# Nanobody designs against a peptidase inhibitor family I36 protein

Target, the peptidase inhibitor family I36 protein from Streptomyces zaomyceticus: MPWPPLAALAALTAAGLGLSTFLNGPDEPPASTAAGYERCAPRFVCFFSGSGGRGEMCAWEHDDAVWSEGDRACDWARKAAPRSVFDNGGADPKGFVHVAHFAANDFEDALGCVPRGARRDLALARPITSHIWATDC

Starting nanobody binder, numbered sequentially along the chain: EVQLVESGGGLVQTGDSLRLSCAASGSTSNIKSYAWFRQAPGKQRELVARVFISGFTVYADFAKVRFTISRDTAKQTVYLQMSSLRPEDTAVYYCAVKKNGKYYWGQGTQVTVSS

Folding the sequences together gives this model.
């Protein structure tokens, strides 16, 4: 009995057409339409109300000892634990490029630390009320 | 009860270095972190630096470049190394611990930086 005929895969790739429509999925849309971590600008740490960089975002370039107060209050975090974080911090000659975060104001009750460049879902569903840039995790 | 005693303060000139010490004694179980705070005249007390039992450290912005907190576990002593001191660093420096949700404070040590 003969082997079944080889399906001639005439898959002509549209490579070289100059159109960028091939990968209009999550990898190819204009950066402005990407949900998630790309919203976190360089030099910032960003905390998100959803996993994978989704949901509401709060962003900081500096430390914040009291998330619930001041001009940069993170209003949604008063009622919902952050679910993910991205440390998009830049280089620092003194090494303050990691982000520690805390359940209490003034950097008390340590919850976790995010290395530079890391994108993480936060498994511990605890409110965060302060963060600081640190030299180590 | 935990007791905290600060030492090493004094009068120094701009640009000098100074090392503060905080000796902890008494009931030191359940301490999660040791901290240095400071209070300048007419200002609120502010965090300078904190060291957790794990060895993890955090610093206020003004301290990140010029100050280093450290801990000698064997001596139950916490240090604050201050360098490149400026007149705005003039304050009473307090050692503090948080134990069982309550702060315990030392008496403070005066640091005065002249121009």
């Amino acid at each position: 009995m003969p082997w079944p005929p080889l399906a001639a895969l005439a898959a002509l790739t549209a490579a070289g057409l100059g159109l960028s429509t091939f990968l209009n999925g999550p990898d190819e849309p204009p950066a402005s339409t990407a949900a998630g971590y790309e919203r976190c600008a360089p030099r910032f740490v960003c905390f998100f109300s959803g996993s994978g960089g989704r949901g509401e975002m709060c962003a900081w370039e500096h430390d914040d000892a009291v998330w619930s107060e001041g001009d940069r209050a993170c209003d949604w975090a008063r009622k919902a634990a952050p679910r993910s974080v991205f440390d998009n911090g830049g280089a620092d000659p003194k090494g303050f490029v990691h982000v520690a975060h805390f359940a209490a104001n003034d950097f008390e009750d340590a919850l976790g630390c995010v290395p530079r460049g890391a994108r993480r879902d936060l498994a511990l569903a605890r409110p965060i009320t302060s963060h600081i840039w640190a030299t180590d995790c | 009860e935990v007791q905290l005693v600060e030492s090493g303060g004094g009068l120094v000139q701009t640009g000098d270095s100074l090392r503060l010490s905080c000796a902890a004694s008494g009931s030191t179980s359940n301490i999660k972190s040791y901290a240095w705070f400071r209070q300048a005249p007419g200002k609120q007390r502010e965090l300078v630096a904190r060291v957790f039992i794990s060895g993890f450290t955090v610093y206020a912005d003004f301290a990140k470049v010029r100050f280093t907190i450290s801990r000698d576990t064997a001596k139950q002593t916490v240090y604050l190394q201050m360098s490149s001191l400026r007149p705005e660093d003039t304050a009473v420096y307090y050692c503090a611990v948080k134990k069982n949700g309550k702060y315990y404070w030392g008496q403070g040590t005066q640091v005065t930086v002249s121009s």

All structures and outcomes here were computed rather than measured, with each effect judged by comparing predicted interfaces.

## R to E at position 50

Swapping R to E at position 50, in the binder's CDR2, made binding less likely by the model. The swap turned a positive side chain negative, but neither version had a dependable placement on the target, so no contact could explain the drop. The starting sequence remained the parent.

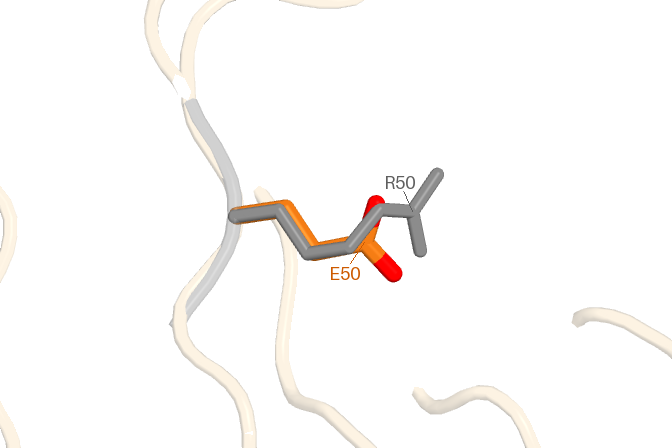
R to E at position 50, with the old binder overlaid on the new pose, the old side chain gray and the new one orange, and no target residue (blue in other close-ups) near enough to draw. In every panel, a dashed line is a polar contact in that particular model; the discussion ignores those that don't recur across predictions.

## V to D at position 58

The design with V to D at position 58, also in CDR2, was less likely to bind than the parent sequence, by the model. A small hydrophobic side chain became an acid, which is costly to bury. With both poses uncertain, that was only a possible cause, and V58 stayed.

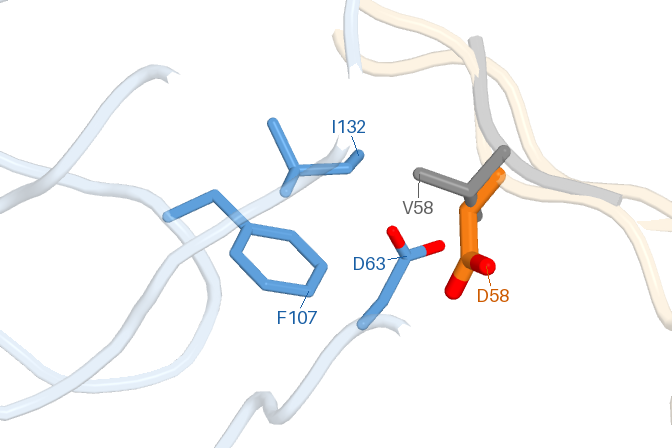
V to D at position 58, with the old binder overlaid on the new pose, beside target D63, F107 and I132.

## V to F at position 58

With V to F at position 58, the model rated binding less likely. The position stayed hydrophobic but gained a bulky, flat ring. The binder still found no settled pose, and the swap was dropped.

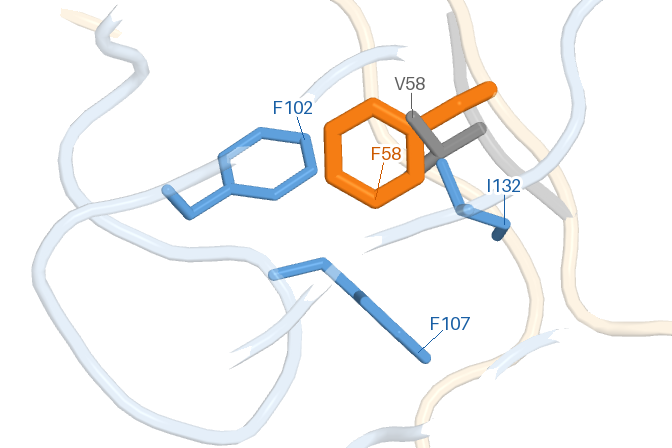
V to F at position 58, with target F102, F107 and I132.

## F to N at position 52

Changing F to N at position 52 in CDR2 lowered the predicted likelihood of binding. A small polar amide replaced an aromatic ring, removing hydrophobic surface, though neither model was reliable enough to show what that surface touched. F52 was retained.

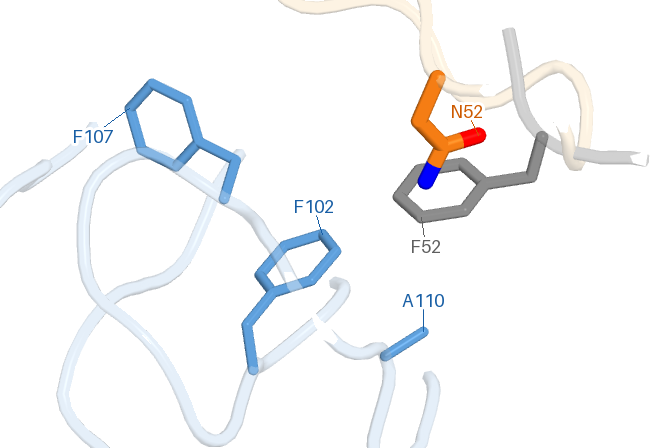
F to N at position 52, with target F102, F107 and A110.

## Y to F at position 59

The swap of Y to F at position 59 in CDR2 left the design about as likely to bind, by the model. It removed only the hydroxyl from the ring. The pose remained unresolved, and the parent sequence was kept.

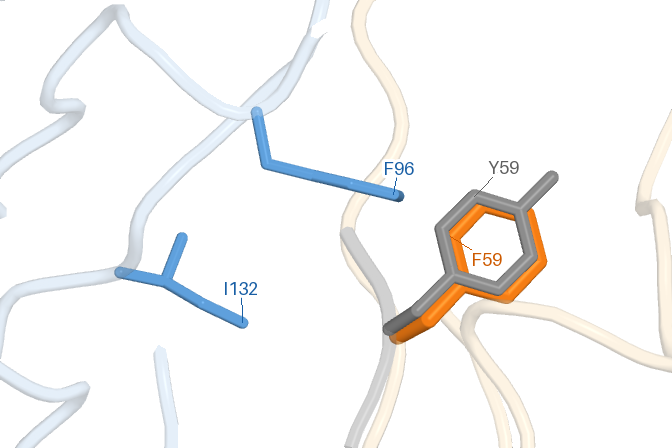
Y to F at position 59, with target F96 and I132.

## Y to E at position 59

After Y to E at position 59, the predicted chance of binding was essentially unchanged. Even trading the ring for an acid made little difference, although without a trustworthy pose this said little about the position's role in a docked binder. Y59 stayed.

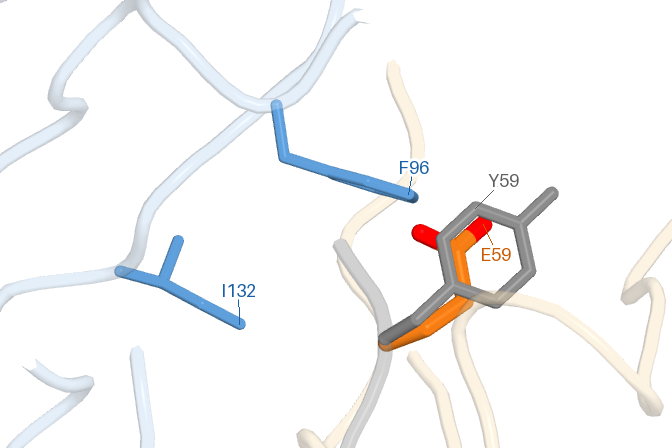
Y to E at position 59, with target F96 and I132.

## V to I at position 58

The design carrying V to I at position 58 was more likely to bind, by the model. Where the parent sequence had no reliable pose, this one settled with I58 against target F102 and I132, both on strands, and F107 on a loop.

Isoleucine is one carbon larger than valine and similarly branched. It probably filled this hydrophobic patch better than the shorter valine, without the charge of aspartate or the bulk of phenylalanine. This design became the parent sequence.

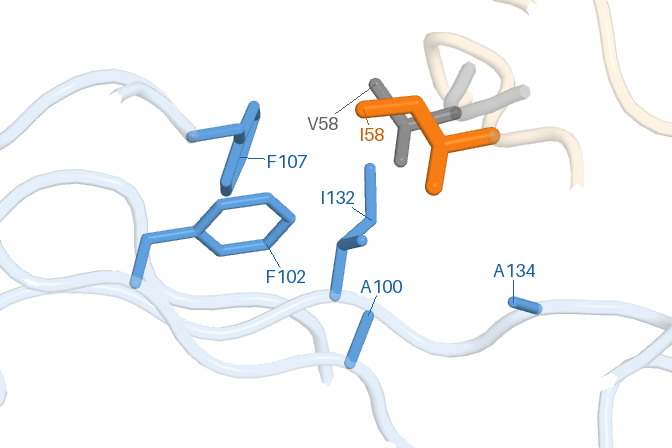
V to I at position 58, with target A100, F102, F107, I132 and A134.

## R to F at position 50

Swapping R to F at position 50 made the design far less likely to bind, by the model. In the parent sequence, R50 formed a salt bridge with target E108. Phenylalanine could not pair with that acid, and the pose became uncertain. Together with the earlier glutamate result, this suggested a need for positive charge, and R50 was kept.

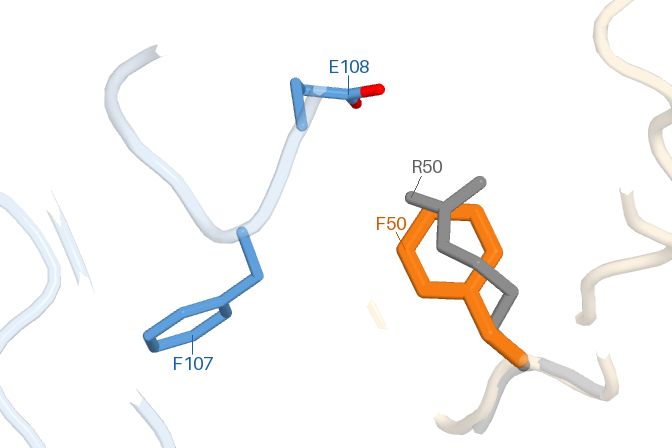
R to F at position 50, with the variant overlaid on the parent's pose, beside target F107 and E108.

## F to L at position 56

With F to L at position 56 in CDR2, binding became far more likely by the model. F56 had rested against target A100, on a strand, and D136, on a loop. L56 kept only the contact with A100.

The contacts alone did not explain so large a gain. Leucine may have fitted more easily against the small alanine while keeping hydrophobic bulk away from the aspartate. The swap was carried forward, giving a parent sequence with L56 and I58.

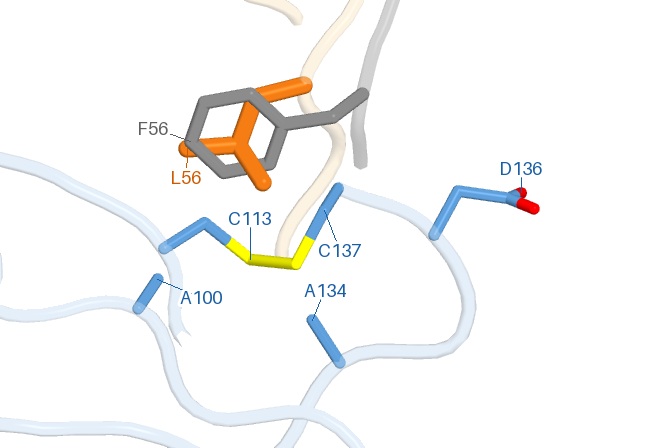
F to L at position 56, with target A100, C113, A134, D136 and C137.

## I to H at position 58

The model judged the design with I to H at position 58 far less likely to bind. I58 had nestled among target F102, F107 and I132, whereas H58 left the binder without a dependable pose. A polar, flat ring was presumably a poor match for a patch that seemed to prefer a branched aliphatic group. I58 stayed.

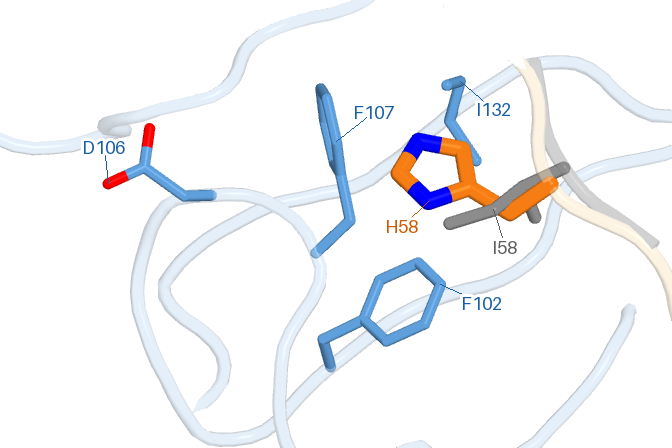
I to H at position 58, with the variant overlaid on the parent's pose, beside target F102, D106, F107 and I132.

## K to G at position 98

Changing K to G at position 98, in CDR3, sharply reduced the predicted likelihood of binding. K98 had formed salt bridges with target E108 and D109, neighbors on an acidic loop. G98 made no consistent contact with the target, and the binder shifted. The lost charge pairing was a likely cause, though glycine could also have loosened the backbone. The swap was discarded.

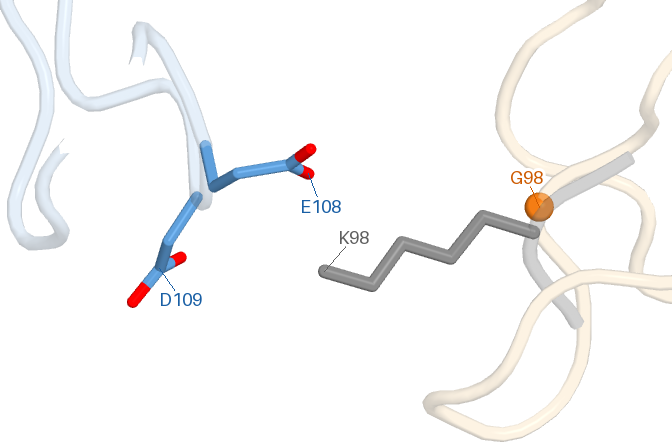
K to G at position 98, with target E108 and D109.

## K to Y at position 98

The design with K to Y at position 98 was much less likely to bind, by the model. Tyrosine only grazed target E108, in place of the lysine's salt bridges to E108 and D109. Since a large neutral residue fared poorly just as glycine had, positive charge appeared to be what mattered. K98 remained.

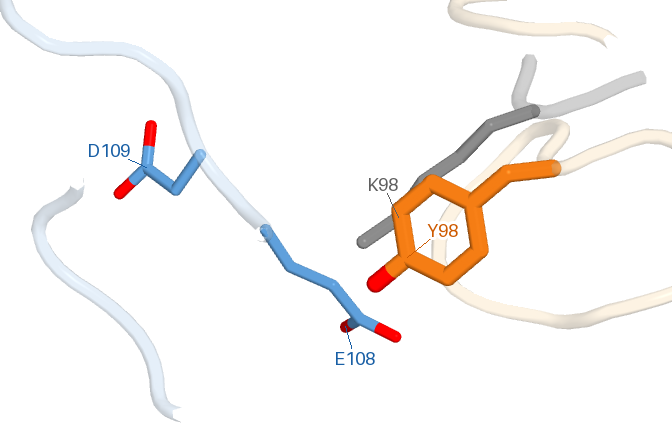
K to Y at position 98, with target E108 and D109.

## R to K at position 50

Swapping R to K at position 50 made binding more likely by the model. K50 preserved the salt bridge to target E108 and added a hydrogen bond to the backbone of target F107. Lysine's compact amino group may have fitted this loop better than arginine's broad tip, while supplying the positive charge that glutamate and phenylalanine lacked. K50 joined L56 and I58 in the parent sequence.

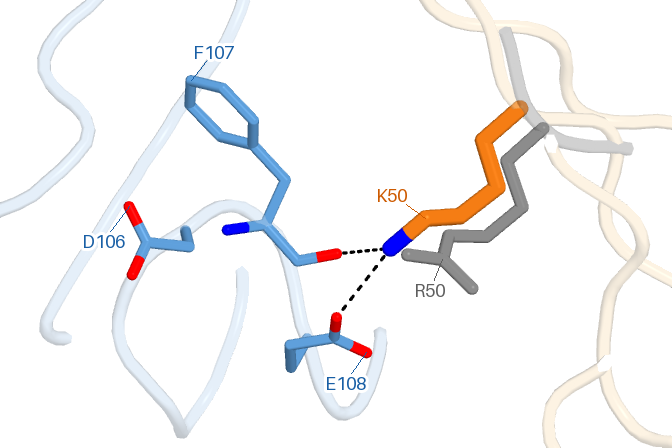
R to K at position 50, with target D106, F107 and E108.

## F to G at position 52

After F to G at position 52, the design was far less likely to bind, by the model. The F52 ring had lain against target F102 and A110, and without it the binder had no reliable placement. As with asparagine earlier, losing a large hydrophobic side chain seemed costly. F52 was kept.

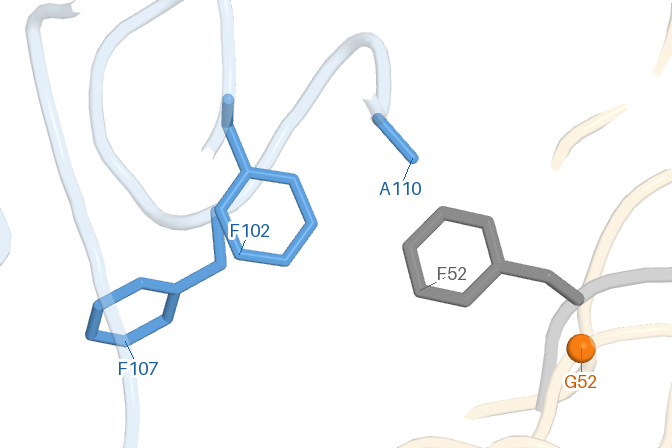
F to G at position 52, with target F102, F107 and A110.

## F to Y at position 52

With F to Y at position 52, the model found binding less likely. Y52 kept the contacts with target F102 and A110 and gained a hydrogen bond to the backbone of target F107, so the contacts did not account for the decline. Burying the hydroxyl may have cost more than the new bond returned. The parent sequence kept F52.

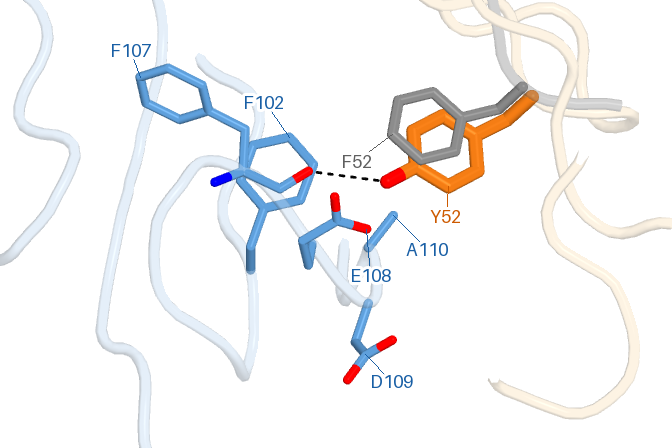
F to Y at position 52, with target F102, F107, E108, D109 and A110.

## The resulting design

The best design combined V to I at position 58, F to L at position 56 and R to K at position 50, all in CDR2. It had a confidently predicted interface and was far more likely to bind than the starting nanobody, by the model.

Final sequence: EVQLVESGGGLVQTGDSLRLSCAASGSTSNIKSYAWFRQAPGKQRELVAKVFISGLTIYADFAKVRFTISRDTAKQTVYLQMSSLRPEDTAVYYCAVKKNGKYYWGQGTQVTVSS

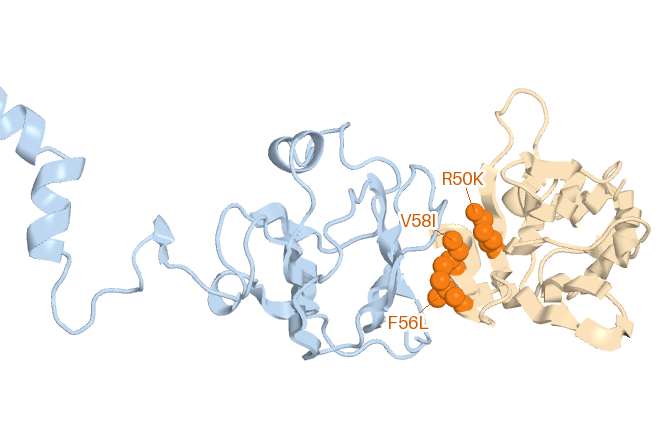
The whole final complex, with the target pale blue, the binder pale orange and the side chains that differ from the start as orange spheres.

## What this target wants from a binder

The predictions favored positive charge facing the target's acidic loop. Binder K50 paired with target E108 and reached the F107 backbone, while binder K98 paired with E108 and D109. Lysine was preferred over arginine at position 50.

They also favored closely fitted hydrophobic side chains: isoleucine at binder position 58 against target F102, F107 and I132, phenylalanine at 52 against F102 and A110, and leucine at 56 against A100.

Other modelled contacts were less well explored. Binder Y103 lay against target E108 and hydrogen bonded to it, and framework K64 formed a salt bridge with target D63 and touched F96. Binder Y59 also touched F96 but was varied only before a pose emerged. Framework D61 sat near the like-charged target D63, a possible repulsion that went untested.

The predictions argued against removing the positive charge at 50 or 98, placing an acid or a ring at 58, keeping the ring at 56, and shrinking the side chain or adding a hydroxyl at 52.